Q: The target is a ThiS family protein from Eubacteriales: MSKIFYYGALREITGRKEEVFDIHDVKGCLASIRVKYGRLAYKEARRSLITLNGISIVSLDNYRTKVKPEDEVRFLTVCGGG

The starting antibody Fv, with heavy (HC) and light (LC) chains each numbered sequentially, is: VH: QVQLQQSGAELVRPGTSVKMSCKAAGYTDTFYAIGWIKQRPGHGLEWIGDIIPKTGISNYNEKFKVKATLTADTSSVTAYMQLSSLTSEDSAIYYCTRYTENGLEYWGQGTLVTVSA VL: DIVMTQSPSSLAMSVGQKVTLSCKSSQSLFDEFLGEYFLAWYQQKPGQSPKMLVYFANKRASGVPDRFIGSGSGTDFTLTISSVQAEDLADYFCQQDLVASPTFGAGTKLELK

A: All structures and outcomes here are computed predictions, with no lab measurement behind them.

Q: HC D50, in CDR-H2, forms a salt bridge with target R39. Is HC D50I tolerated?

A: No, predicted affinity falls sharply, and no reliable pose emerges. Isoleucine probably leaves the arginine's charge poorly compensated.

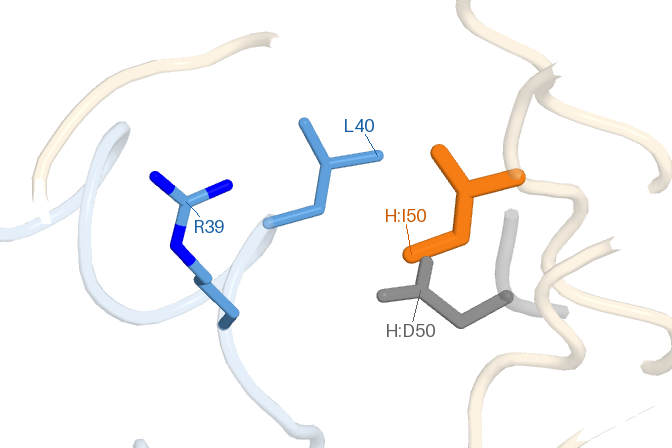
HC D50I near target R39 and L40, with the old side chain gray, the new one orange and target residues blue. In every panel, a dashed line is a polar contact in that particular model; a bond that most other predictions lack is treated as absent in the text.

Q: HC K54 grazes target T14, G15 and R16, LC L34 rests against target A31 and Y42, and LC D97 pairs with target R34 and R39. Does HC K54H + LC L34V + LC D97I loosen the hold?

A: Yes, the modelled hold is much weaker, and the pose uncertain. Losing an acid between two arginines may matter, but no change is isolated.

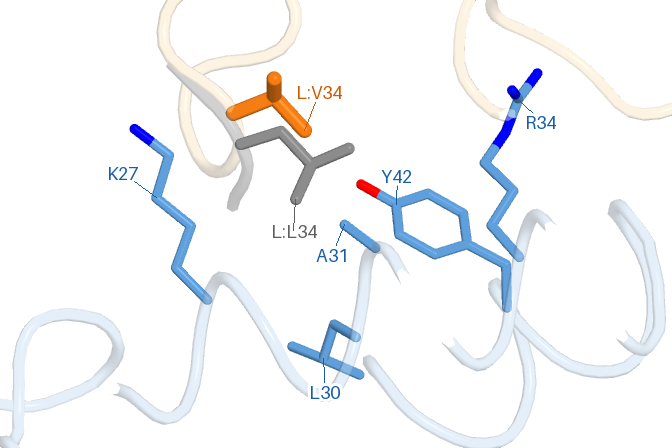
LC L34V near target A31 and Y42.

Q: HC Y32 touches target K36, HC I57 target I13, and LC F33 target R46 and Y63. Would HC Y32F + HC I57E + LC F33Y help or hurt?

A: Hurt, by prediction. Without a dependable pose the cause is unclear, though glutamate beside the nonpolar target I13 is a suspect.

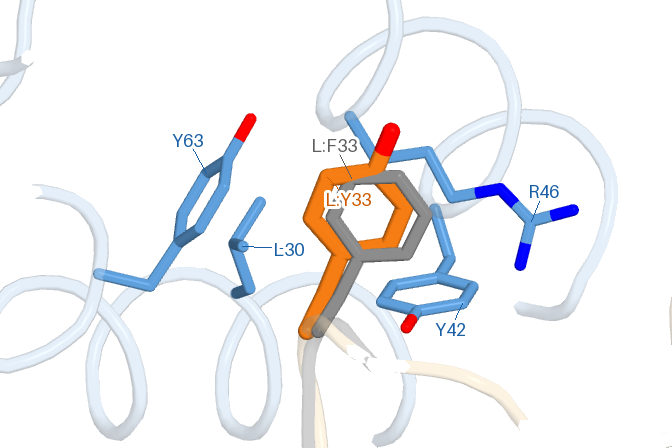
LC F33Y near target R46 and Y63.

Q: HC I52 meets target I13, while LC F33 and L34 in CDR-L1 cover target A31, Y42, R46 and Y63. Does HC I52L + LC F33D + LC L34S strengthen binding?

A: No, computed binding weakens greatly, with no trustworthy pose. Two small polar residues may strip that patch of its hydrophobic cover.

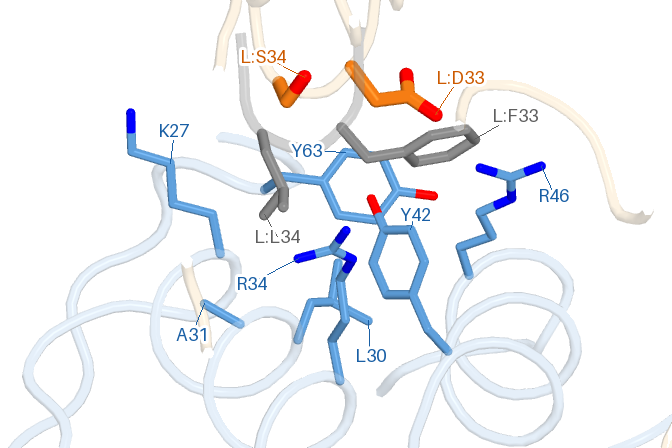
LC F33D + LC L34S overlaid on the earlier pose, near target A31, Y42, R46 and Y63.

Q: HC T55, in CDR-H2, hydrogen-bonds to the backbone of target I13. Say we make HC T55H: gain, loss or no real change?

A: A predicted loss, with the pose unresolved. A bulky ring probably cannot replace a short hydroxyl so near the backbone.

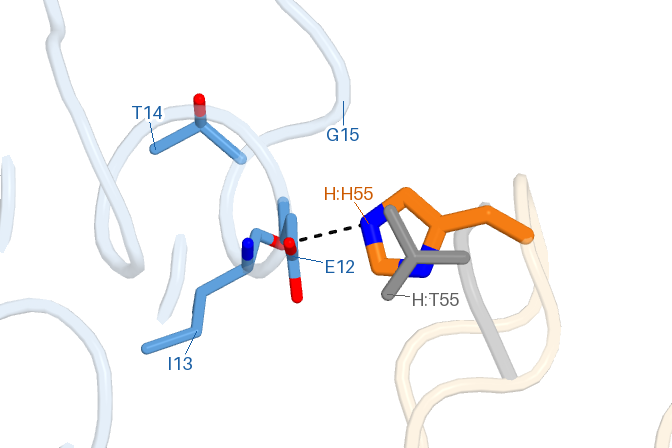
HC T55H near target E12, I13 and T14.

Q: LC F33 lies against target R46 and Y63. True or false: LC F33V binds less tightly than the starting design.

A: False; it is predicted to bind more tightly and becomes the best design so far. Valine keeps both contacts and adds target L30, so a compact side chain may seat better. Elsewhere HC A33 gains target Y37, while HC D50 loses its salt bridge, suggesting that this bridge is not indispensable.

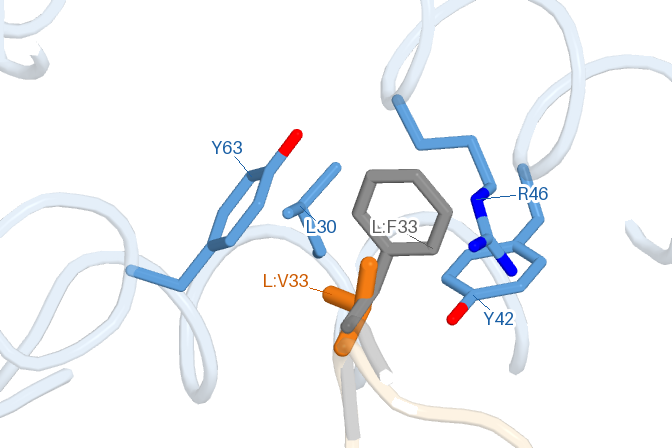
LC F33V near target L30, R46 and Y63.

Q: With LC V33 kept, HC E101 in CDR-H3 skims target R34 and V35. In CDR-L3, LC L98 makes a backbone hydrogen bond to target R39, and LC P102 leans on that arginine. Is HC E101I + LC L98D + LC P102D tolerated?

A: No, much of the predicted affinity is lost. HC I101 meets target V35 and LC D102 pairs with target R39, but LC D98 hardly reaches it. The pose shifts, and HC A33 and I52 leave target Y37. The new charge pair apparently cannot offset the disruption.

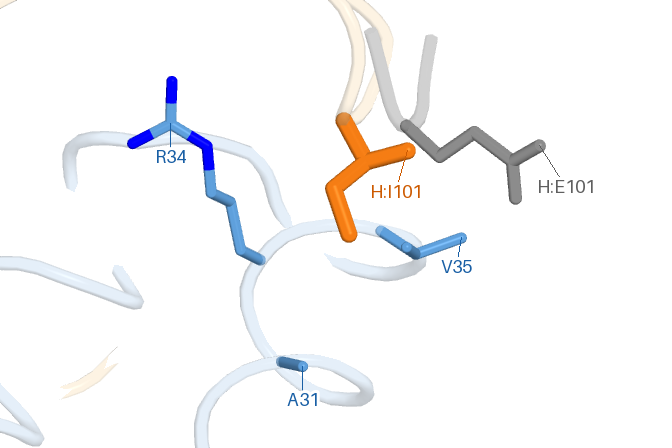
HC E101I near target R34 and V35, with the old binder overlaid on the new pose.

Q: HC I57, in CDR-H2, sits against target I13. Does HC I57T reduce the hold?

A: Yes, the modelled hold is reduced. Threonine only brushes target I13 and L40, and although HC D50 regains its salt bridge, HC A33 and I52 lose target Y37. This spot seems to prefer a larger nonpolar group.

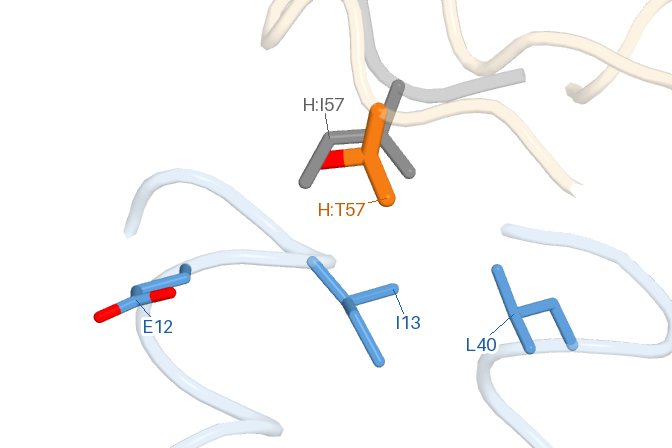
HC I57T near target I13 and L40.

Q: HC I52, in the same loop, touches target I13 and Y37. Would HC I52W help or hurt?

A: The prediction is that it hurts. Tryptophan keeps target I13 but trades Y37 for L40. The pose moves and CDR-H1 loses contacts with target V35 and K36, suggesting the ring is too bulky.

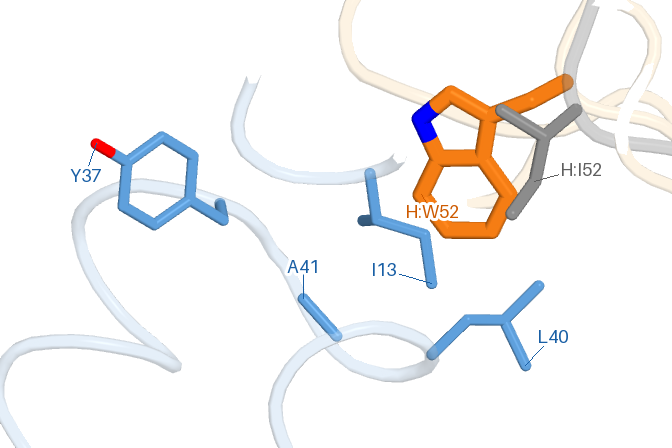
HC I52W near target I13, Y37 and L40, with the old binder overlaid on the new pose.

Q: HC T55 bonds to the target I13 backbone, LC A100 bonds through its own backbone to target R39, and LC P102 flanks that arginine. Does HC T55S + LC A100L + LC P102I give stronger binding?

A: Yes, stronger binding is predicted, making this the best design so far. In a shifted pose, LC L100 keeps the bond and adds target K43, LC I102 stays on target R39, and HC S55 merely grazes target E12. Extra hydrocarbon along the long basic side chains may help, but the three changes cannot be separated.

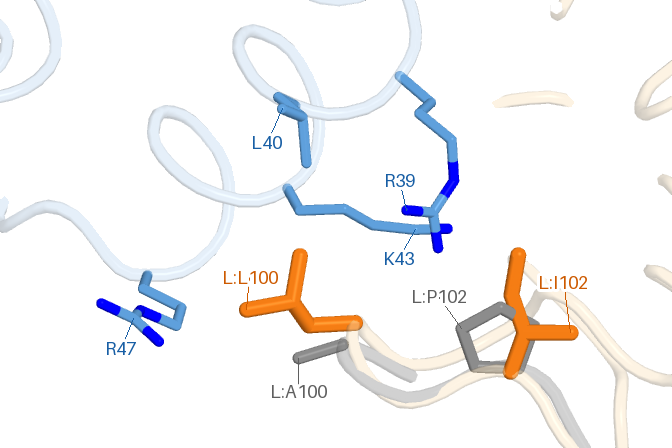
LC A100L + LC P102I near target R39 and K43, with the old binder overlaid on the new pose.

Q: With those kept, HC F31 in CDR-H1 touches target T14 and Y37. HC Y32 bonds to the backbone of target R34 and V35 and covers V35, Y37 and G38. LC V33 contacts target K27, L30, Y42, R46 and Y63. Say we make HC F31Q + HC Y32T + LC V33I: gain or loss?

A: A large predicted loss. LC I33 keeps the same neighbours, but HC Q31 makes only glancing contact and HC T32 nothing lasting, which points toward the HC changes.

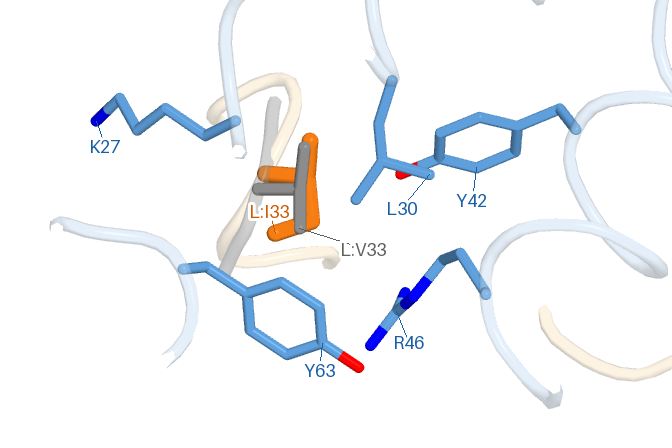
LC V33I near target L30, Y42, R46 and Y63.

Q: HC I57 now touches target E12 and I13. True or false: HC I57T binds less tightly than the best design so far.

A: True, far less tightly by prediction. Threonine keeps target I13 and loses E12. That fits a preference for isoleucine, but hardly explains the size of the drop.

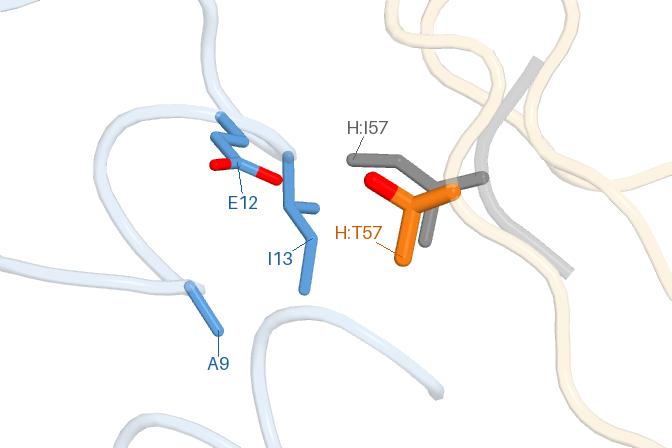
HC I57T near target E12 and I13.

Q: HC Y32 lies along target R34, V35, Y37 and G38, LC V33 sits in the patch around target Y42, and LC L100 meets target R39 and K43. Is HC Y32W + LC V33F + LC L100N tolerated?

A: No, computed affinity drops steeply. HC W32 only skims target K36, LC F33 retains just target R46 and Y63, and LC N100 keeps its backbone bond but loses target K43. Poorer fit at any of these sites could contribute.

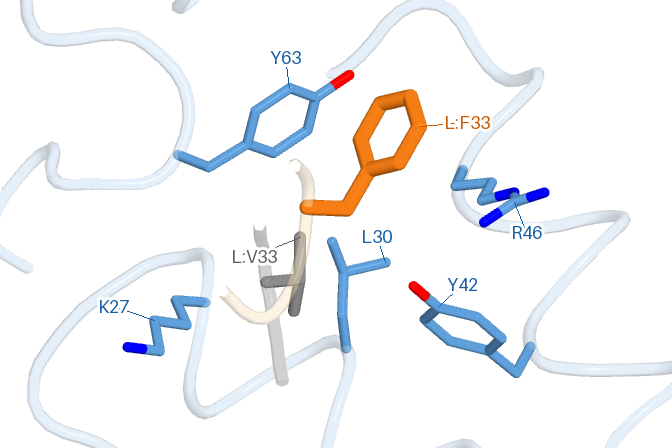
LC V33F near target L30, Y42, R46 and Y63.

Q: HC F31 touches target T14 and Y37, HC A33 target L40, and LC E32 target Y63. Does HC F31D + HC A33P + LC E32D weaken the hold?

A: No, the modelled hold becomes firmer, and this is now the best design so far. The pose shifts: HC D31 forms salt bridges with target R16 and K36, LC D32 forms one with target R46, and HC P33 meets target Y37. HC S55 also bonds to the target I13 backbone. Better charge matching is a plausible reason, though no change is isolated.

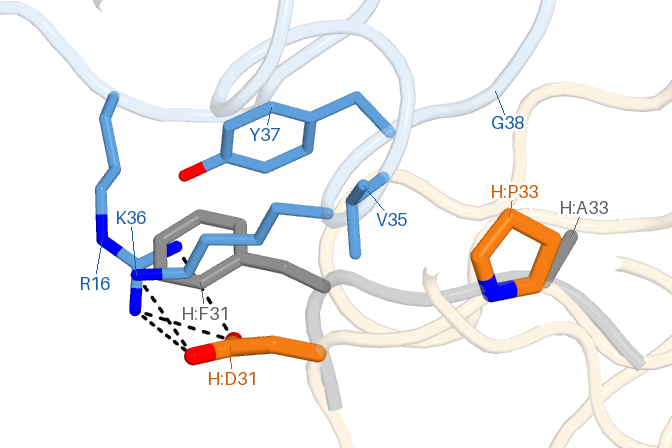
HC F31D + HC A33P near target R16, K36 and Y37, with the old binder overlaid on the new pose.

Q: In that design, HC D31 pairs with target R16 and K36, HC Y32 touches target V35 and K36, and HC D50 pairs with target R39. Would HC D31Y + HC Y32D + HC D50L help or hurt?

A: It is expected to hurt badly, and no reliable pose emerges. An acid one position along probably cannot make up for two lost acids and an aromatic ring.

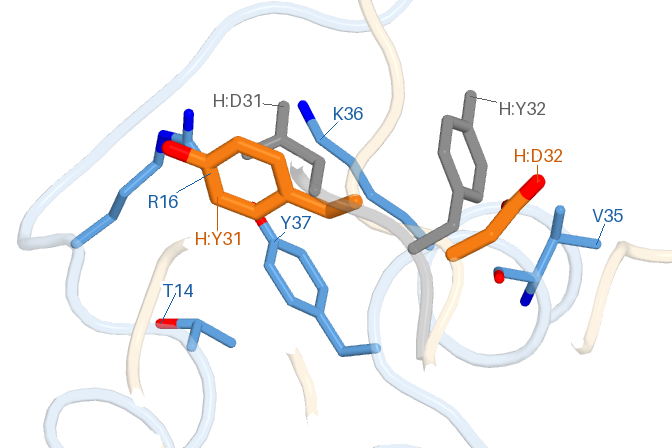
HC D31Y + HC Y32D overlaid on the earlier pose, near target R16, V35 and K36.

Q: HC I52 touches target I13 and Y37, HC Y99 in CDR-H3 brushes target R34, V35 and R39, and LC V33 meets target R46 and Y63. Does HC I52P + HC Y99Q + LC V33W strengthen binding?

A: No, predicted binding weakens greatly. HC P52 loses target I13, while HC Q99 bonds to target R39 and LC W33 adds target L30. The contacts alone do not explain so large a fall.

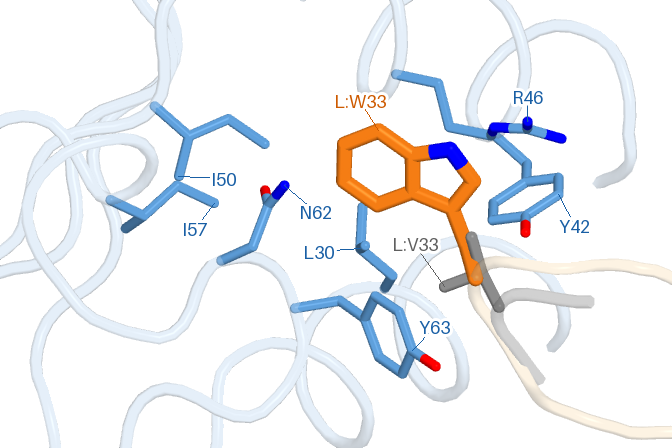
LC V33W near target L30, R46 and Y63.

Q: Which design is best overall?

A: The one carrying HC F31D + HC A33P + HC T55S + LC E32D + LC F33V + LC A100L + LC P102I. It is predicted to bind far better than the start, with a confidently modelled interface: VH: QVQLQQSGAELVRPGTSVKMSCKAAGYTDTDYPIGWIKQRPGHGLEWIGDIIPKSGISNYNEKFKVKATLTADTSSVTAYMQLSSLTSEDSAIYYCTRYTENGLEYWGQGTLVTVSA VL: DIVMTQSPSSLAMSVGQKVTLSCKSSQSLFDDVLGEYFLAWYQQKPGQSPKMLVYFANKRASGVPDRFIGSGSGTDFTLTISSVQAEDLADYFCQQDLVLSITFGAGTKLELK

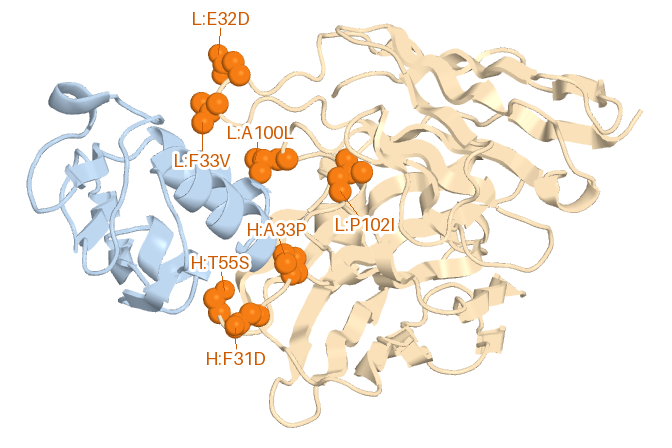
The final complex, with the target pale blue, the binder pale orange and changed side chains as orange spheres.

Q: What does this target want from a binder?

A: The predictions favor well-placed acids facing a basic, largely helical surface: HC D31 at target R16 and K36, HC D50 at target R39, and LC D31 and D32 at target R46. CDR-L3 holds target R34 and R39 through backbone hydrogen bonds, with nonpolar LC L100 and I102 alongside R39.

They also favor moderately sized nonpolar residues: LC V33 and L34 over target L30, A31, Y42 and Y63, HC I52 and P33 at target Y37, and isoleucine at HC 52 and 57 near target I13. Tyrosine suits HC 32, beside target V35 and K36, and a small hydroxyl suits HC 55.

They argue against bulky rings at HC 52, HC 55 and LC 33, threonine at HC 57, isoleucine at HC 50, and adding salt bridges at the expense of neighbouring contacts. Preferences drawn from combined changes remain the least certain.